User: The target is a PemK/MazF family toxin from a Burkholderia type II toxin-antitoxin system.

Target sequence: MTMINWWESVARGDIVWCWFPNVPSMDRPAKPRPAFVMKVYPPVNDYSGNRVMVAYGTSKTTMRYPWDVIISPYVWVDTGLATVTRFDFTQRVAMPFTDQWFAVPDWNSRATTPILGRAPIDDPAFAADLTRAIGAGSAKMKADDAAAAAKAASSGSS

Starting nanobody, numbered sequentially: QVQLQESGGGLVQPGGSLRLSCAASGSISDILGMGWYRQAPGKQREPVAISNLRGSTRYAEPVKGRFTISRDNAQNKVYLQMNSLKPEDTAVYYCWLAEAGSPEPSWGQGTQVTVSS

Backbone model:
């Protein structure tokens, strides 16, 4: 069943090369992008692999929200990022850690897994920023869900 | 638009010391960090010393214990004190500044450090 060993090595704080889908349609995008591994869900049986919760990464860094973490590969040299990247913790998706949704970076001939590198989650200042961003992201998502529910209720349907 | 001006490079004997300086000017958004890279002849540009916004420092293994990065936040300057210099430290040293509003860092033009036995 499992053909790929790289999904067995993934951990929280890894930065991965990801076909980050549009939610809820789950349409596969035209190109991969960096994503931040927030959580790893272990296999539920011998025939399945890890699932990962990942947050969206973008090189568009002029926007700065409380739910963002901005990482420079020049400040944090082990991340594998090519450029300053903004991770948006309001855009999260859980997916199997397989070649359906992840890619080995083709610009690195030595790469054998989708893992680009590792964020500095053990650094106290980074950990504080990450905690703020995840908390703010969760709050924003909850507020958006409440607003959507209120809008649906006001339409007179239920 | 950030401009970086390096100074302090030169020729020094093994065991000697140099202090590099870098001043940042222009329109600077939120600074994520400043630091130094170096490039020796025939080699890739490599990190040397990094100072992040919050003052944490990191050093490349070959320079740990010999080099010290420091900052003057009021003047947006970064310094590299280089002690116990070795011929292997010969390189062009580049100051850089990473800011949140730009996907790429700003780079200085570089300053030559030559350690000659």
């Amino acid at each position: 069943m499992t053909m790929i060993n790289w999904w067995e090595s993934v951990a929280r704080g890894d930065i991965v090369w990801c076909w980050f889908p549009n939610v809820p349609s789950m349409d596969r995008p035209a190109k991969p992008r960096p994503a931040f591994v927030m959580k790893v869900y272990p296999p539920v049986n011998d025939y399945s692999g890890n699932r990962v919760m990942v947050a969206y990464g973008t090189s568009k860094t002029t926007m700065r929200y409380p739910w963002d973490v901005i990482i420079s590969p020049y400040v944090w040299v082990d991340t594998g990022l090519a450029t300053v990247t903004r991770f948006d913790f309001t855009q999260r998706v859980a997916m199997p850690f397989t070649d359906q949704w992840f890619a080995v970076p083709d610009w690195n001939s030595r790469a054998t897994t989708p893992i680009l590198g590792r964020a500095p989650i053990d650094d106290p200042a980074f950990a504080a920023d990450l905690t703020r961003a995840i908390g703010a992201g969760s709050a924003k998502m909850k507020a958006d869900d409440a607003a959507a529910a209120a809008k649906a209720a006001s339409s007179g349907s239920s | 638009q950030v401009q970086l001006q390096e100074s302090g490079g030169g020729l020094v004997q093994p065991g000697g010391s140099l202090r590099l300086s870098c001043a940042a000017s222009g329109s600077i958004s939120d600074i994520l960090g400043m630091g130094w890279y170096r490039q020796a002849p025939g080699k890739q540009r490599e990190p040397v010393a990094i100072s992040n916004l919050r003052g944490s420092t990191r050093y490349a293994e070959p320079v740990k214990g010999r080099f010290t990065i420091s900052r003057d936040n009021a003047q947006n300057k970064v310094y590299l004190q280089m002690n116990s210099l070795k011929p292997e430290d010969t390189a062009v040293y580049y100051c850089w500044l990473a800011e949140a509003g730009s996907p790429e860092p700003s780079w200085g033009q570089g300053t030559q450090v030559t350690v000659s036995s």

Every structure and binding effect described here is a computational prediction rather than a measurement.

What do the nanobody mutations R54Y and S56R do?

Reply: Together they are predicted to diminish binding. In CDR2, R54 forms a salt bridge with the target's D129 and rests against A125, while S56 only grazes D123. The variant has no reliable pose, so neither mutation can be singled out. The starting design remains the baseline.

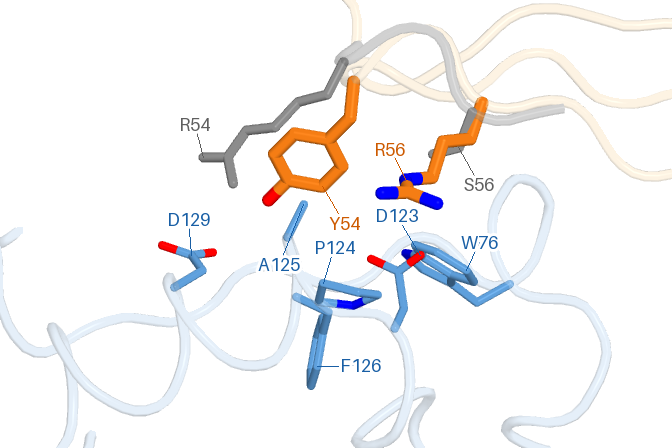
R54Y and S56R near target residues D123, A125 and D129, with old side chains gray, new ones orange and target residues blue. These views use one predicted model apiece and draw its polar contacts as dashes; only those that persist from model to model count as bonds in the text.

User: What about A98L with P105L, in CDR3?

Reply: This pair is predicted to diminish binding sharply, and is dropped. A98 lightly touches the target's S72 and V75, and P105 lies against its Y74. The leucines may be too bulky or may alter the loop's shape, but no dependable pose is available to show either.

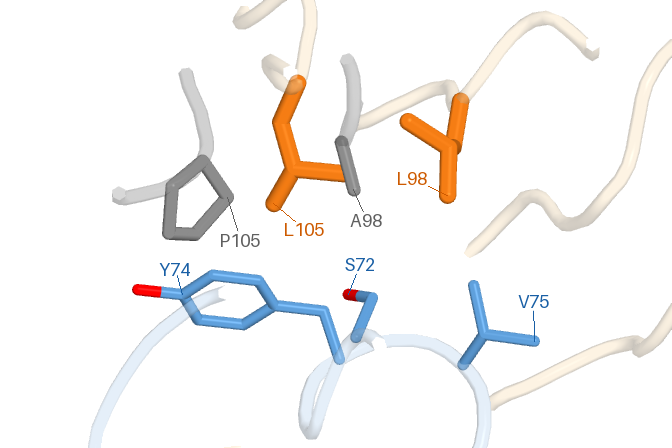
A98L and P105L beside target residues S72, Y74 and V75.

User: How do D30W and G101K fare?

Reply: Predicted binding is about the same, so the baseline stays. In CDR1, W30 gives up D30's salt bridge with the target's R64 but lies against R64 and I70. K101, like the glycine, only brushes the target's T61 and T62, and the nanobody's A100 loses contact with R64. The gains and losses may cancel.

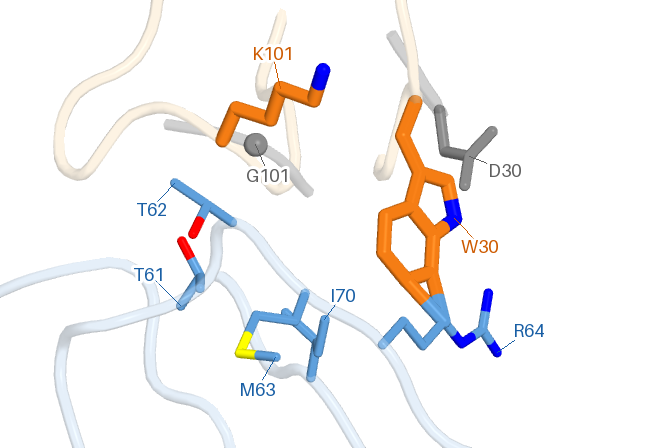
D30W and G101K with target residues T61, T62, R64 and I70.

User: And P105W alone?

Reply: It is predicted to diminish binding greatly, and is discarded. No credible pose emerges to replace the contact between P105 and the target's Y74. Proline restricts the backbone and offers a compact nonpolar ring, and this position may need one or both properties.

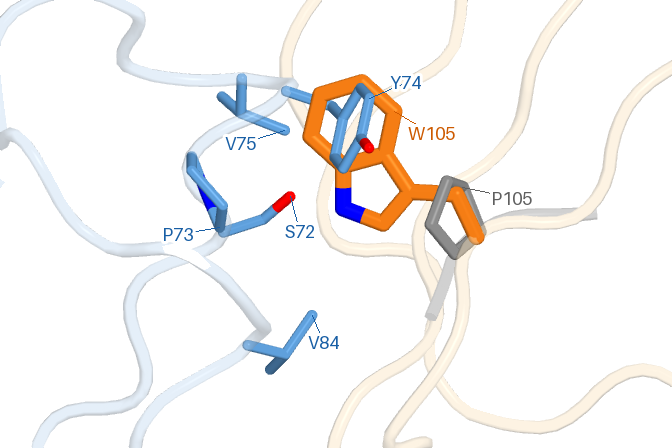
P105W laid onto the earlier design's pose, near target residues Y74, V75 and V84.

User: What happens with I50Y, in CDR2?

Reply: Here the mutation is predicted to diminish binding steeply, so I50 stays. Isoleucine makes a hydrophobic contact with the target's V75. A longer aromatic side chain could crowd that spot, although the variant cannot be placed with confidence.

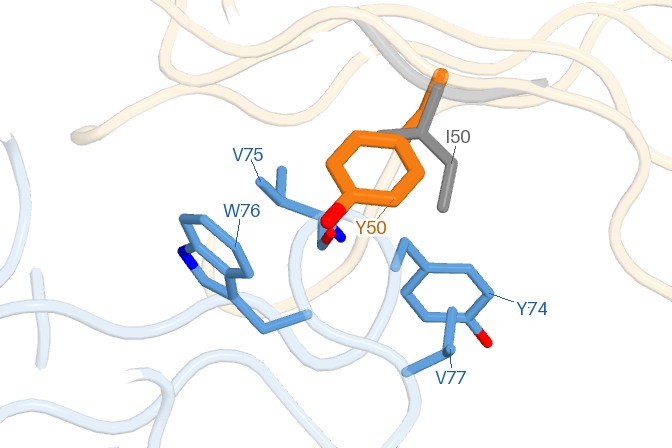
I50Y laid onto the earlier design's pose, beside target residues Y74, V75 and W76.

User: What does the nearby N52M do?

Reply: It is predicted to diminish binding and is not kept. N52 sits at the edge of the target's V75 and W76. Methionine might seem to suit such nonpolar neighbors, but its pose is uncertain, and the contacts do not explain the loss.

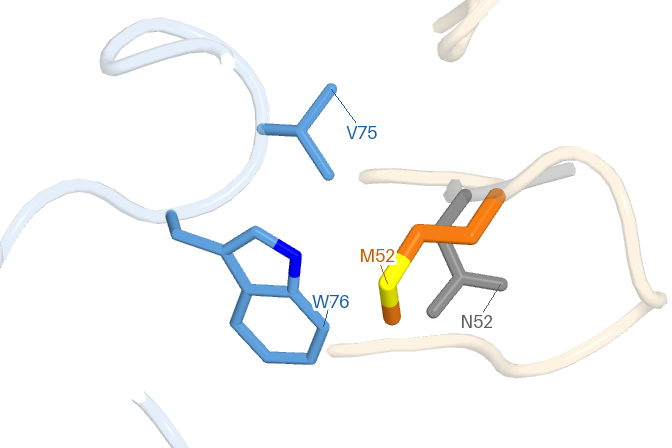
N52M next to target residues V75 and W76.

User: How does G101Y compare with the baseline?

Reply: It leaves predicted binding essentially unchanged, so G101 remains. Where glycine skims the target's T61 and T62, tyrosine lies against T62, M63 and R64. However, the nanobody's D30 and A100 stop packing against R64, so the ring may simply exchange one set of contacts for another.

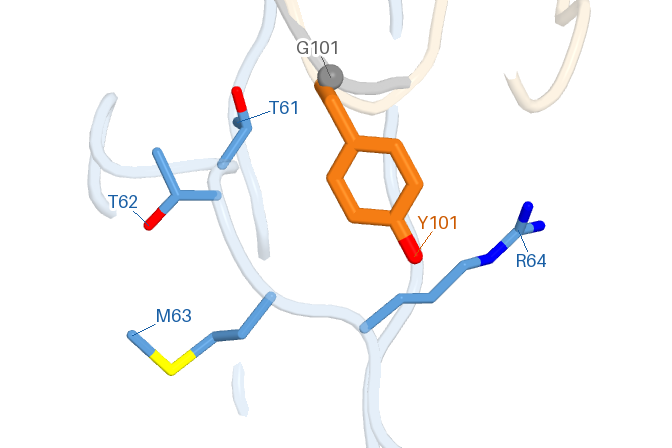
G101Y with target residues T62, M63 and R64.

User: What if A98G and S102G are made together?

Reply: The two glycines are predicted to diminish binding and are set aside. A98 makes only slight contact with the target's S72 and V75, as S102 does with T61 and V84. Extra flexibility in CDR3 is a possible cause, but there is no trustworthy pose to examine.

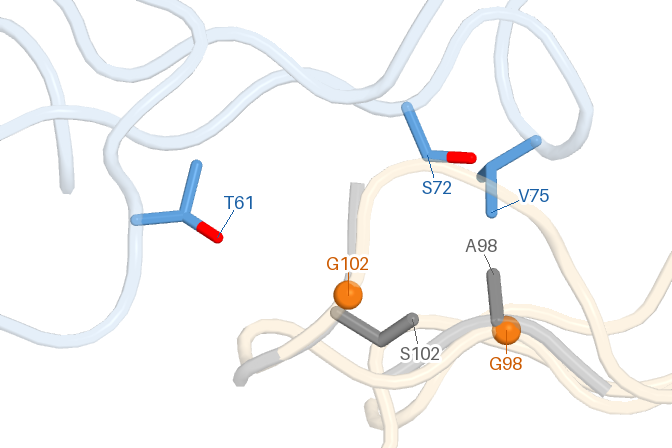
A98G and S102G near target residues T61, S72 and V75.

User: What is the effect of L53E, in CDR2?

Reply: L53E is predicted to boost binding and joins the baseline. Leucine has no consistent contact with the target, whereas glutamate forms a salt bridge with its R64. That pairing apparently outweighs both the nearby negative charge of the target's D129 and the loss of contact between the nanobody's A100 and R64.

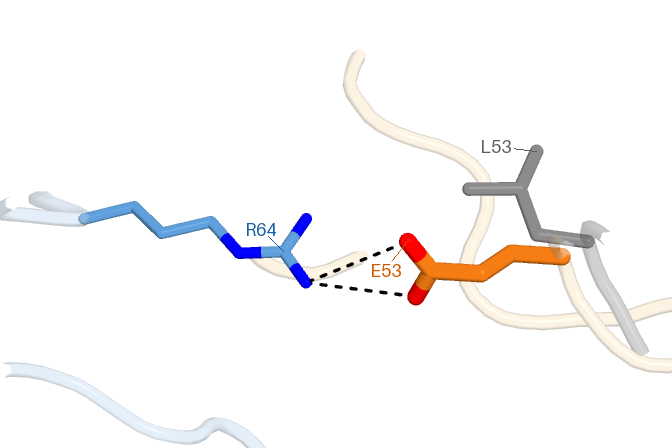
L53E beside the target's R64.

User: On that baseline, what do I50F and R54H do?

Reply: They are predicted to diminish binding severely and are not adopted. I50 lies against the target's V75, and R54 touches A125 and pairs with D129. The variant has no convincing pose. Mostly neutral histidine would be a poor salt bridge partner, and phenylalanine recalls the I50Y round, but their effects cannot be separated.

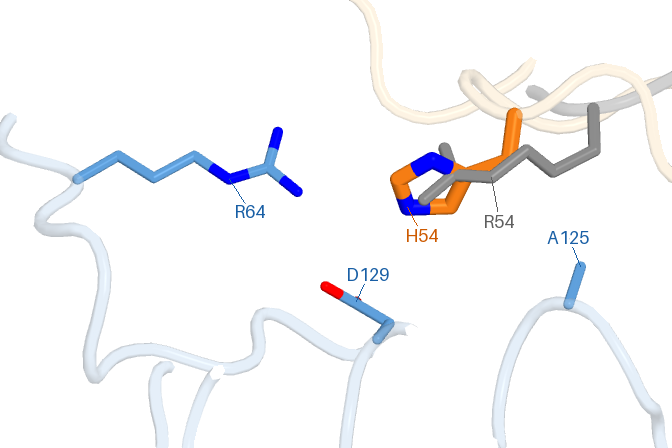
R54H with target residues R64, A125 and D129.

User: What about R58N?

Reply: Predicted binding holds steady, and the baseline keeps R58. This CDR2 arginine rests on the target's W76, while the shorter asparagine makes no lasting contact. That suggests the contact contributes little.

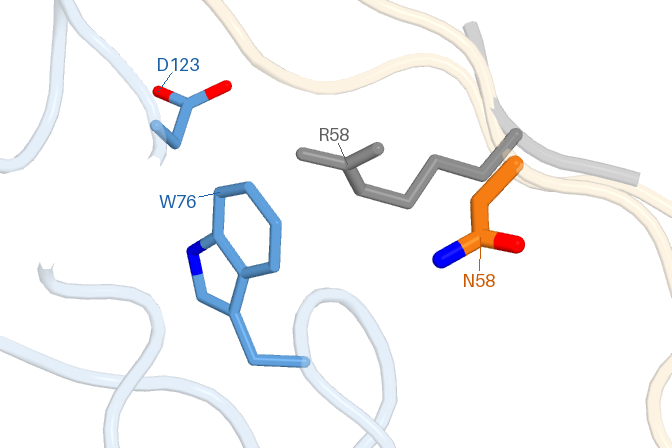
R58N near target residues W76 and D123.

User: How does A100L do, in CDR3?

Reply: It makes no real difference to predicted binding, so A100 stays. Alanine's backbone hydrogen bonds to the target's T61. Leucine instead leans on I70, and the nanobody's G101 takes over the bonding to T61. The loop seems able to hold T61 in more than one way.

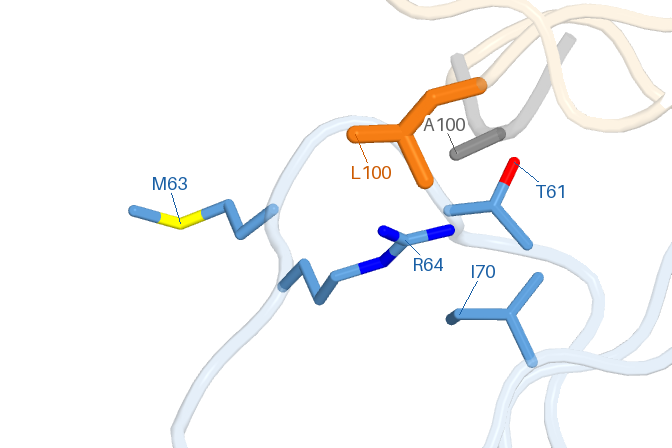
A100L with target residues T61, R64 and I70.

User: What about R54Y combined with S102R?

Reply: This combination is predicted to boost binding, and both mutations enter the baseline. R54 has its salt bridge with the target's D129 and its contact with A125. Y54 spreads across W76, A125, F126 and D129, and hydrogen bonds to D129, so it suits a patch that mixes nonpolar surface with an acid. R102, like serine, only grazes the target's T61 and V84.

The contacts point toward tyrosine, but neither mutation is tested alone. R54Y also appears in the first round's predicted loss, with S56R and without E53, so its value may depend on its companions.

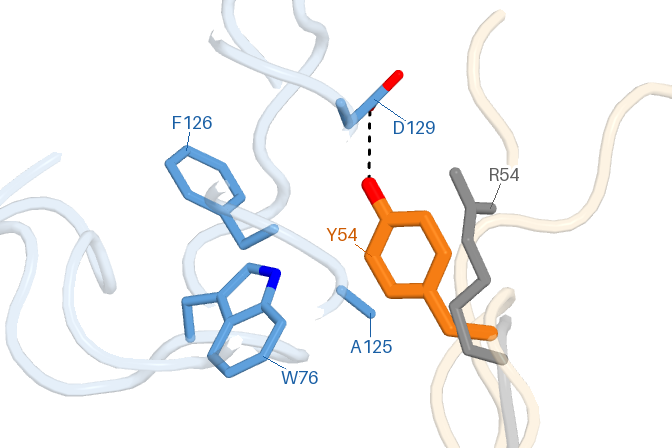
R54Y among target residues W76, A125, F126 and D129.

User: What does R58H do in this setting?

Reply: Predicted binding stays about level, and the baseline is unchanged. Like asparagine, histidine gives up arginine's contact with the target's W76 and finds no stable replacement, which again suggests a tolerant position.

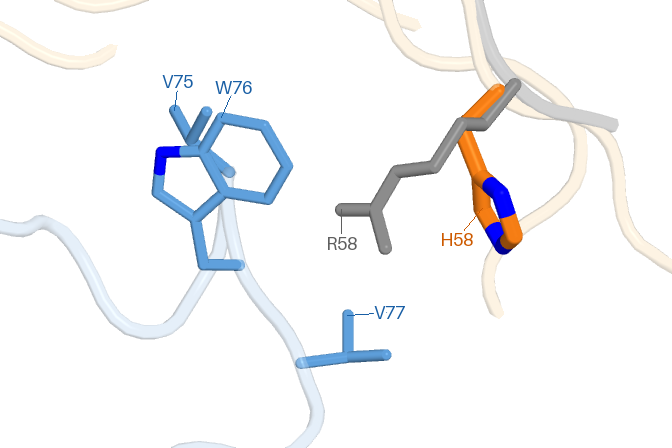
R58H near target residues V75, W76 and V77.

User: And Y54I with A100R?

Reply: The pair is predicted to diminish binding and is not carried forward. I54 just reaches the target's A125, losing tyrosine's broad contact and its hydrogen bond to D129. A100 touches the target's I70 and bonds to T61. R100 keeps I70 and bonds to the M63 backbone instead, but presses its positive charge against the target's R64, and the salt bridge from the nanobody's E53 to R64 disappears. Either mutation could account for the loss.

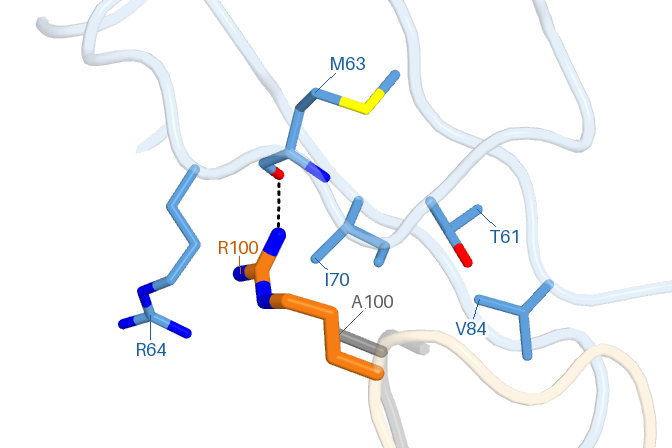
A100R with target residues T61, M63, R64 and I70.

User: Which design is best overall?

Reply: It is the one carrying L53E, R54Y and S102R. Its predicted binding is far better than the starting design's, and its interface is modelled with moderate confidence.

Final nanobody: QVQLQESGGGLVQPGGSLRLSCAASGSISDILGMGWYRQAPGKQREPVAISNEYGSTRYAEPVKGRFTISRDNAQNKVYLQMNSLKPEDTAVYYCWLAEAGRPEPSWGQGTQVTVSS

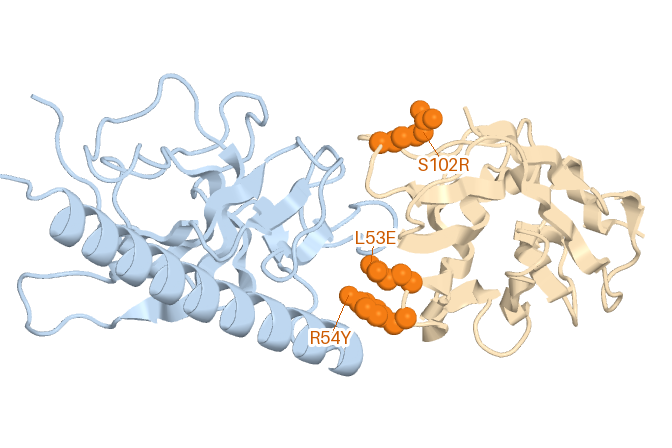
The whole final complex, with the target pale blue, the nanobody pale orange and the side chains that differ from the start as orange spheres.

User: What does this target want from a binder?

Reply: The predictions favor a close nonpolar fit around the target's Y74 and V75. The nanobody's Y37, W96, P105 and W107 meet Y74, while I50 and W96 meet V75. Alongside, the nanobody's L32 covers the target's I70 and V84, and the backbones of A100 and P103 hydrogen bond to T61 and V84, respectively.

They also favor acidic partners for the target's R64, supplied by D30 and especially E53, the only mutation predicted to boost binding by itself. With E53 and R102 present, tyrosine at 54 suits the target's W76, A125, F126 and D129, offering both a ring and a hydrogen bond donor.

Nanobody positions 58 and 101 appear tolerant. The predictions argue most strongly against aromatics at 50 and bulky replacements for P105, and also against methionine at 52. The evidence from paired mutations is less direct, but it suggests avoiding changes to A98, added glycines in CDR3, and a positive charge at 100 beside the target's R64.